Q: The target is NfuA, an Fe-S cluster biogenesis protein from Bacteroidota: MANIKVYTEETPNPATRKFLVNKLLMNGSLDFPTRESAQVSPFASELYKFNFVDGVFFASNFVTVTKSADSTWEDIEAIIKEFVKGAVESDLKVQEVVTDMNVNFEGTDIEVKIQQILHDYVRPAVEQDGGAIHFLNYNEGTVTVELRGSCSGCPSSIVTLKAGIEGLLKRMVPEVQEVVADSL

The starting minibinder is: NDEEMREFFESFLEDSLKNIDRILEEMGGGADYEELRREAYRFQYRFAKKVVKRIFEKRREEERRRRRQ

The two are predicted to dock like this:
């Protein structure tokens, strides 16, 4: 097992701080804004045992913690950092079902299949690069997706994702003729 | 597994590169065409590797699940 390192980053919100790890915690993101919502997450539940934790958000290789108003980062940052390191070392799960094979997508059979393919194969690759992709619609052979994050402002990324997603979908869903990528 | 994955990757990459060229031609030429094409090709190579790896990982997961039934 590689040695686990945890780094901290400030955020624009002084009540939050990012704790970055040299290991993926999950694909995508999960928000646990309350202790009740955290019950399905062993990792978030343990964080919420600290009385100074008022929010937990996981994405890719980091967890963002929201502190209580009556605490200061000088007092609590090292505590959270050491806890996160230990939790990752012991393989504490972000969610018991990390891979969701039964995601409920809406629409026609074709639309559902397109969404499943994007979720299973494209979303993880895009999120590893710091981007996000969302399905918008399918109409008469044309799939429209939205690109966010690191991918939305880069012409080469837009061209590549449109080209690659189009190639993938045509192989798996013959009805698909083209993919249109909206930025922003 | 290894040979199938390589063949899938090469075919997928070839198709994707053709799509990149088509898309760039539709955008029109320009002073930055070759630089954009080079950057898009490099990014596509990385993207294709990730997608294909994930496809074959999911196939292996599905095979393990079926055998446990």
């Amino acid at each position: 097992m590689a040695n686990i390192k945890v780094y901290t980053e400030e955020t624009p919100n002084p009540a939050t701080r990012k704790f970055l790890v040299n290991k993926l915690l999950m694909n995508g993101s999960l928000d646990f804004p309350t202790r009740e919502s955290a019950q399905v997450s062993p990792f978030a539940s343990e964080l919420y045992k600290f009385n100074f934790v008022d929010g937990v958000f996981f994405a890719s290789n980091f967890v963002t913690v929201t502190k209580s108003a009556d605490s200061t980062w000088e007092d609590i940052e090292a505590i959270i950092k050491e806890f996160v390191k230990g939790a990752v070392e012991s393989d504490l799960k972000v969610q018991e079902v990390v891979t969701d094979m039964n995601v409920n997508f809406e629409g026609t059979d074709i639309e559902v299949k397109i969404q499943q393919i994007l979720h299973d194969y494209v979303r993880p690759a895009v999120e590893q690069d710091g981007g996000a992709i969302h399905f918008l619609n399918y109409n008469e052979g044309t799939v429209t997706v939205e690109l966010r994050g690191s991918c939305s402002g880069c012409p080469s990324s837009i061209v590549t994702l449109k080209a690659g997603i189009e190639g993938l979908l045509k192989r798996m869903v013959p009805e698909v003729q083209e993919v249109v990528a909206d930025s922003l | 597994n290894d040979e199938e994955m390589r063949e899938f990757f090469e075919s997928f990459l070839e198709d994707s590169l053709k799509n990149i060229d088509r898309i760039l031609e539709e955008m029109g030429g320009g002073a930055d065409y070759e630089e954009l094409r080079r950057e898009a090709y490099r990014f596509q190579y990385r993207f294709a590797k990730k997608v294909v790896k994930r496809i074959f990982e999911k196939r292996r997961e599905e095979e393990r699940r079926r055998r446990r039934q």

Where do they meet?

A: The binder's first helix lies along the target from Val159 to Arg171. Its second shares that surface and also reaches the target's Asp120 to Asp129. Residues numbered above 69 are always the target's. Every structure and outcome here is computed, not measured.

Q: What happens in the trial of binder mutations Phe12 to Tyr, Leu24 to Ile and Ile55 to Asn?

A: Phe12 rests on Gly164, Gly167, Leu168 and Arg171, Leu24 on Val159, and Ile55 on Tyr121 and Met172. Predicted binding is weaker, so the start remains the reference, the best design so far. Tyr12 hydrogen-bonds to Gly164's backbone but leaves Arg171, Ile24 only grazes Val159, and Asn55 loses Met172. Reduced packing may be responsible.

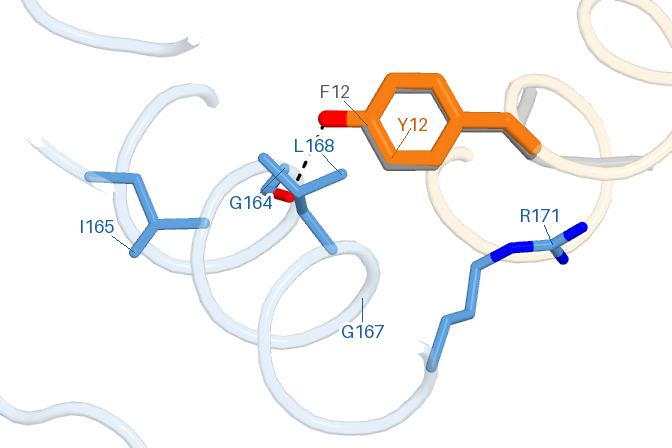
Phe12 to Tyr near Gly164 and Leu168, with the old side chain gray, the new orange and target residues blue. The close-ups each come from a single predicted structure, whose polar contacts are dashed; the discussion ignores those that don't recur across predictions.

Q: And Leu24 to Ser, Phe43 to Thr and Arg54 to Phe?

A: Leu24 touches Val159, Phe43 meets Ser157 and Thr160, and Arg54 touches Tyr121 and hydrogen-bonds to Asp120's backbone. The set is predicted to be neutral and is not kept. Ser24 loses contact and the salt bridge from binder Arg46 to Asp129 disappears, but Thr43 hydrogen-bonds to Thr160 and Phe54 covers Tyr121, Pro124, Ala125 and Gln128. Gains and losses may cancel.

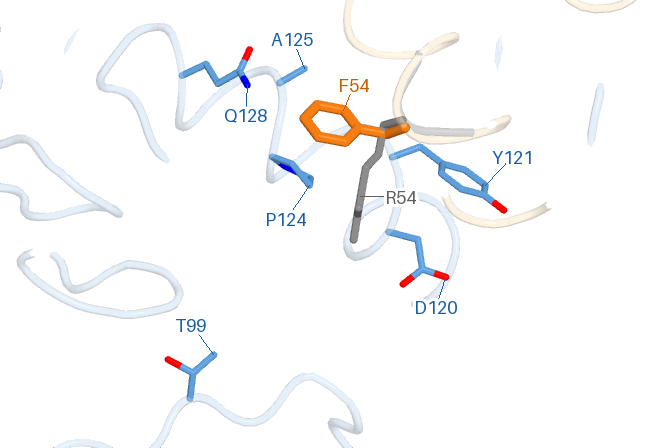
Arg54 to Phe, with Tyr121, Pro124, Ala125 and Gln128.

Q: What about Lys58 to Glu?

A: Lys58, on the second helix, lies against Tyr121 and forms a salt bridge with Asp120. Predicted affinity decreases. Glu58 puts a negative charge beside Asp120, probably repelling it, and binder Ile55 loses Met172.

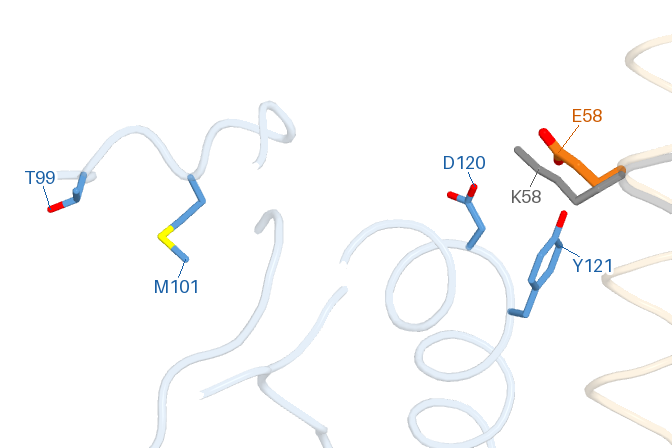
Lys58 to Glu beside Asp120 and Tyr121.

Q: Leu17 to Lys?

A: Leu17, on the first helix, makes no consistent target contact. Predicted binding is essentially unchanged, and the reference stands. Lysine makes none either, which likely explains why.

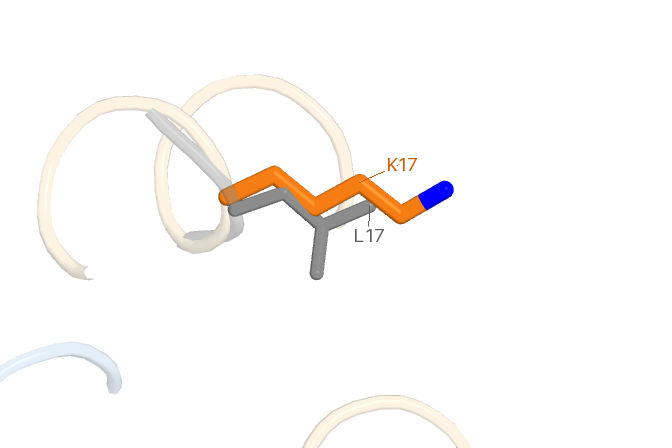
Leu17 to Lys, with no target residue close enough to draw.

Q: How do Phe8 to Met, Glu39 to Ala and Arg65 to Asn fare?

A: Glu39 brushes Ser156, while the other two have no lasting contact. This trial comes out behind in the prediction. The replacements engage just as little, though binder Phe12 slips off Arg171. The contacts offer no clear explanation.

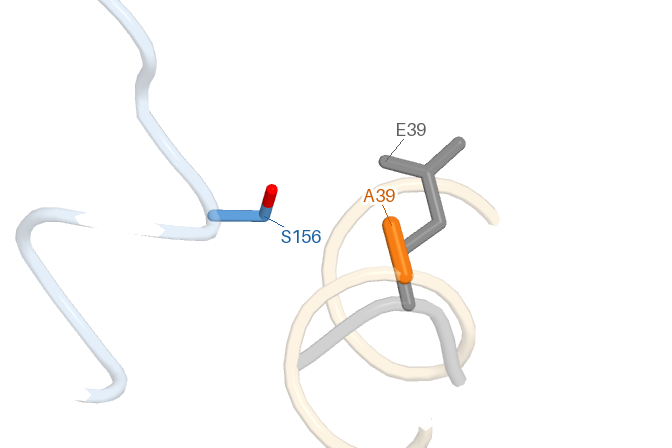
Glu39 to Ala near Ser156.

Q: What does Ala40 to Ser do?

A: Ala40, on the second helix, hydrogen-bonds through its backbone to Thr160. The mutation is predicted to be beneficial and joins the reference. Ser40 keeps that bond and adds no other, so the contacts leave the gain unexplained.

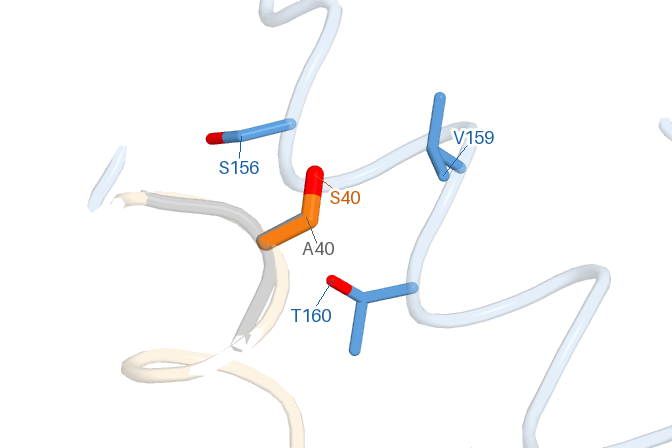
Ala40 to Ser, with Ser156, Val159 and Thr160.

Q: And Lys50 to Arg?

A: Lys50 leans on Ala125 and Gln128 and forms a salt bridge with Asp129. Predicted affinity increases, and Arg50 is carried forward. It retains those contacts and adds hydrogen bonds to Gln128 and Ala125's backbone, while binder Val51 picks up Tyr121. Arginine's broad guanidinium group probably serves more partners than lysine's amine can.

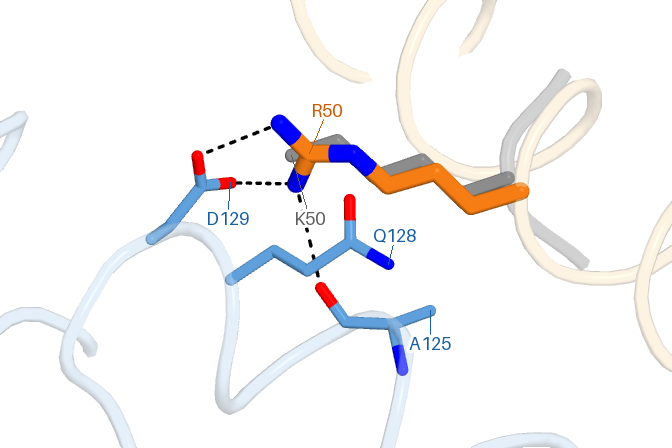
Lys50 to Arg, with Ala125, Gln128 and Asp129.

Q: What of Ile23 to Gly, Phe47 to Ala and Arg50 to Asn?

A: Ile23 contacts Val159, Lys162 and Ala163, Phe47 sits among Val122, Ala125, Leu161 and Gly164, and Arg50 holds the network just described. By the model, this design is far less likely to bind. It cannot be placed reliably, so its contacts are unknown. Stripping nonpolar bulk and a charge pair plausibly undoes the interface, though no single mutation can be blamed.

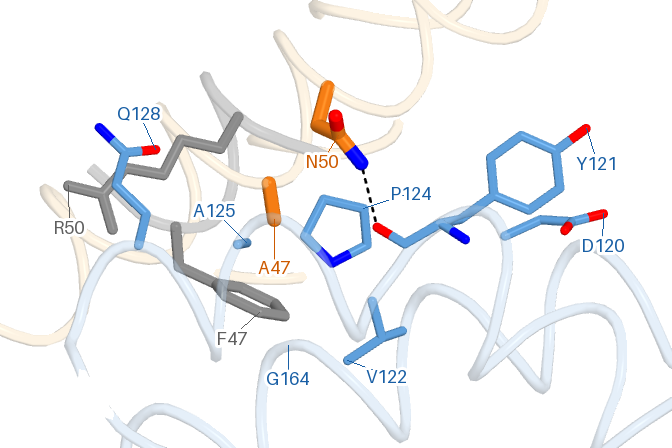
Arg50 to Asn and Phe47 to Ala, with Val122, Ala125, Gln128 and Gly164.

Q: Val51 to Asp?

A: Val51 nestles against Tyr121 and Leu168. Predicted binding is much weaker, and no dependable arrangement emerges. Burying a carboxylate against these largely nonpolar side chains is probably too costly.

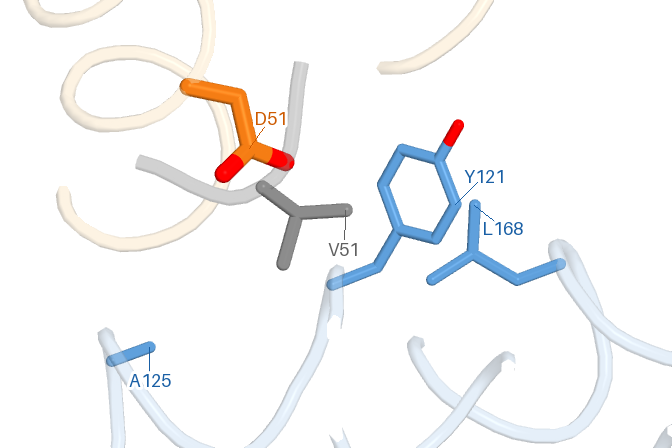
Val51 to Asp, with Tyr121, Ala125 and Leu168.

Q: How about Ser16 to Asp?

A: Ser16, on the first helix, only skims Ala163 and Gly164. Predicted affinity decreases sharply. Asp16 grazes these and Gly167, while binder Phe12 loses both glycines and binder Ile20 loses Ala163. The helices likely approach too closely here for a larger, charged group.

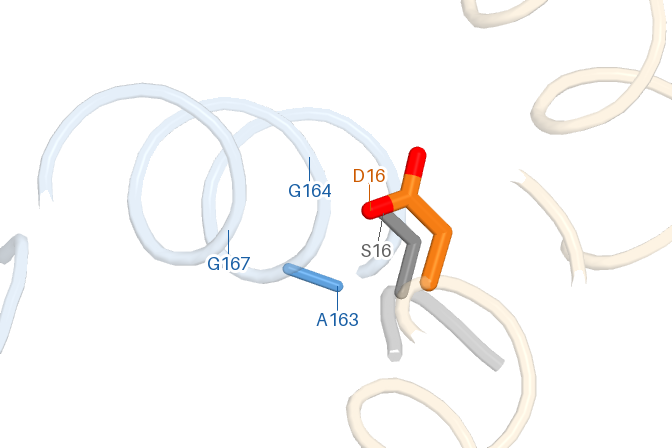
Ser16 to Asp, with Ala163, Gly164 and Gly167.

Q: And Phe43 to Leu, Gln44 to Glu and Arg54 to Asn?

A: Phe43 touches Ser157 and Thr160, Gln44 touches Thr160, and Arg54 engages Tyr121 and Asp120's backbone. The trial comes out ahead in the prediction, and all three enter the reference. Leu43 meets the target's Pro12, Ser156 and Thr160, Glu44 stays on Thr160, and Asn54 rests on Tyr121 and hydrogen-bonds to its backbone. Binder Glu39 settles on Ser156, while Val51 leaves Tyr121. The overall fit may be better, but the credit cannot be divided.

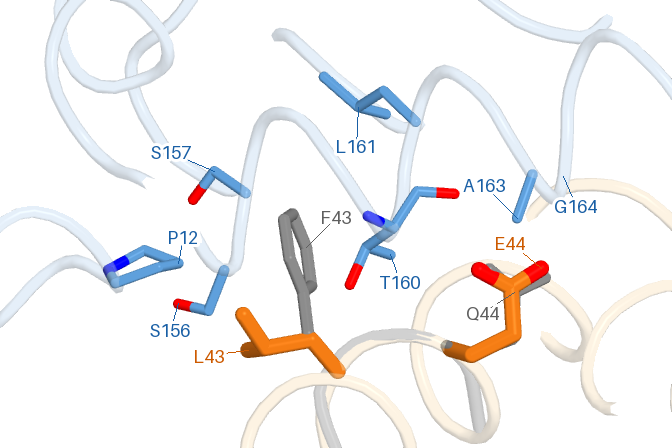
Phe43 to Leu and Gln44 to Glu, with the target's Pro12, Ser156 and Thr160.

Q: What follows from Ser11 to Gly?

A: Ser11 hydrogen-bonds to Arg171 through both backbone and side chain. The mutation is predicted to be neutral, so serine stays. Gly11 preserves the backbone bond, suggesting the hydroxyl adds little.

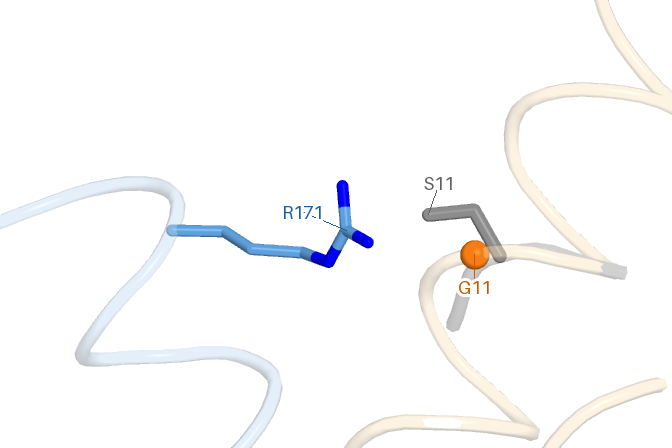
Ser11 to Gly beside Arg171.

Q: Asn54 to Pro?

A: Asn54 touches Tyr121 and bonds to its backbone. This is predicted to be deleterious. Pro54 still touches Tyr121 but lacks the bond. Binder Asn19 loses its bond to Ala163 and Lys58 leaves Tyr121, although Phe8 reaches Arg171. Proline, lacking an amide hydrogen, may also distort the second helix.

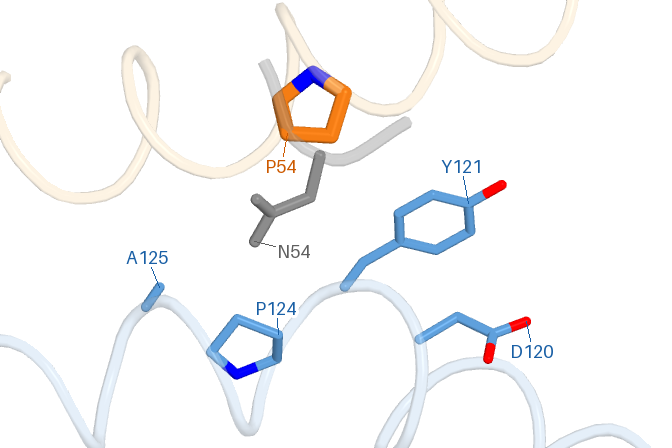
Asn54 to Pro, with Asp120 and Tyr121.

Q: What about Ser16 to Gly?

A: Ser16 lightly contacts Ala163 and Gly164. Predicted affinity holds level, and the reference is retained. Gly16 just brushes Ala163, and binder Phe12 loses Gly164. Set beside the aspartate result, this suggests the position needs to be small and uncharged.

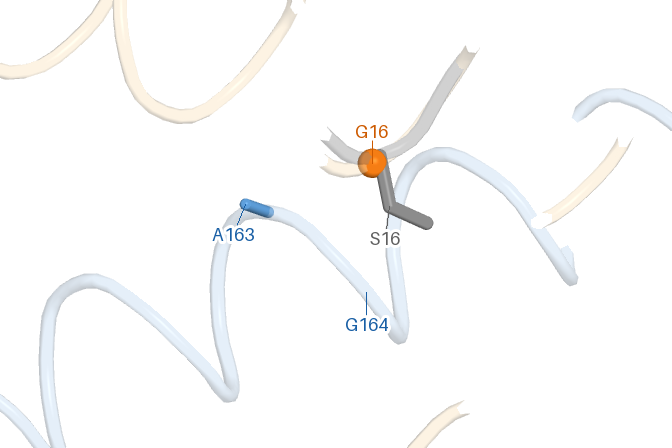
Ser16 to Gly, with Ala163 and Gly164.

Q: And Ile55 to Val?

A: Ile55 lies on Tyr121 and Met172. The designs come out about even in the prediction, and isoleucine stays. Valine reaches both partners, so the extra carbon seems dispensable.

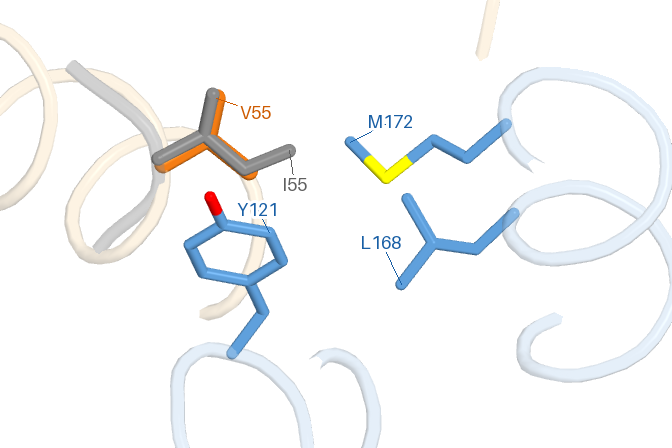
Ile55 to Val, with Tyr121, Leu168 and Met172.

Q: Which design is best overall?

A: The one combining Ala40 to Ser, Phe43 to Leu, Gln44 to Glu, Lys50 to Arg and Arg54 to Asn, with a confidently modelled interface and far stronger predicted binding than the start: NDEEMREFFESFLEDSLKNIDRILEEMGGGADYEELRRESYRLEYRFAKRVVKNIFEKRREEERRRRRQ

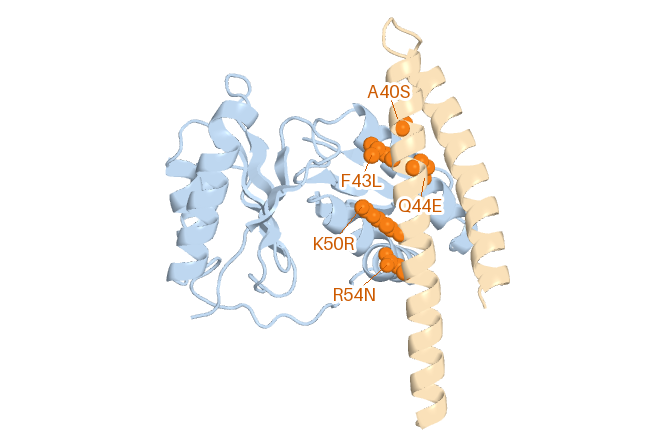
The final complex, target pale blue and binder pale orange, with side chains that differ from the start as orange spheres.

Q: So what does this target want from a binder?

A: The predictions favor a nonpolar center edged with polar contacts. Binder Phe12, Ile20, Ile23, Leu24, Phe47 and Val51 cover the target helix from Val159 to Leu168, and isoleucine or valine at 55 meets Tyr121 and Met172. At the edges, binder Asp15 pairs with Arg171, Arg22 with Glu166, and Arg46 and Arg50 with Asp129.

Ser40 and Arg50 are each favored individually, while Leu43, Glu44 and Asn54 are supported only as a group. The predictions also favor keeping binder position 16 small and uncharged, and avoiding negative charge at 51 or 58, proline at 54, and trimming Ile23, Phe47 and Arg50 together.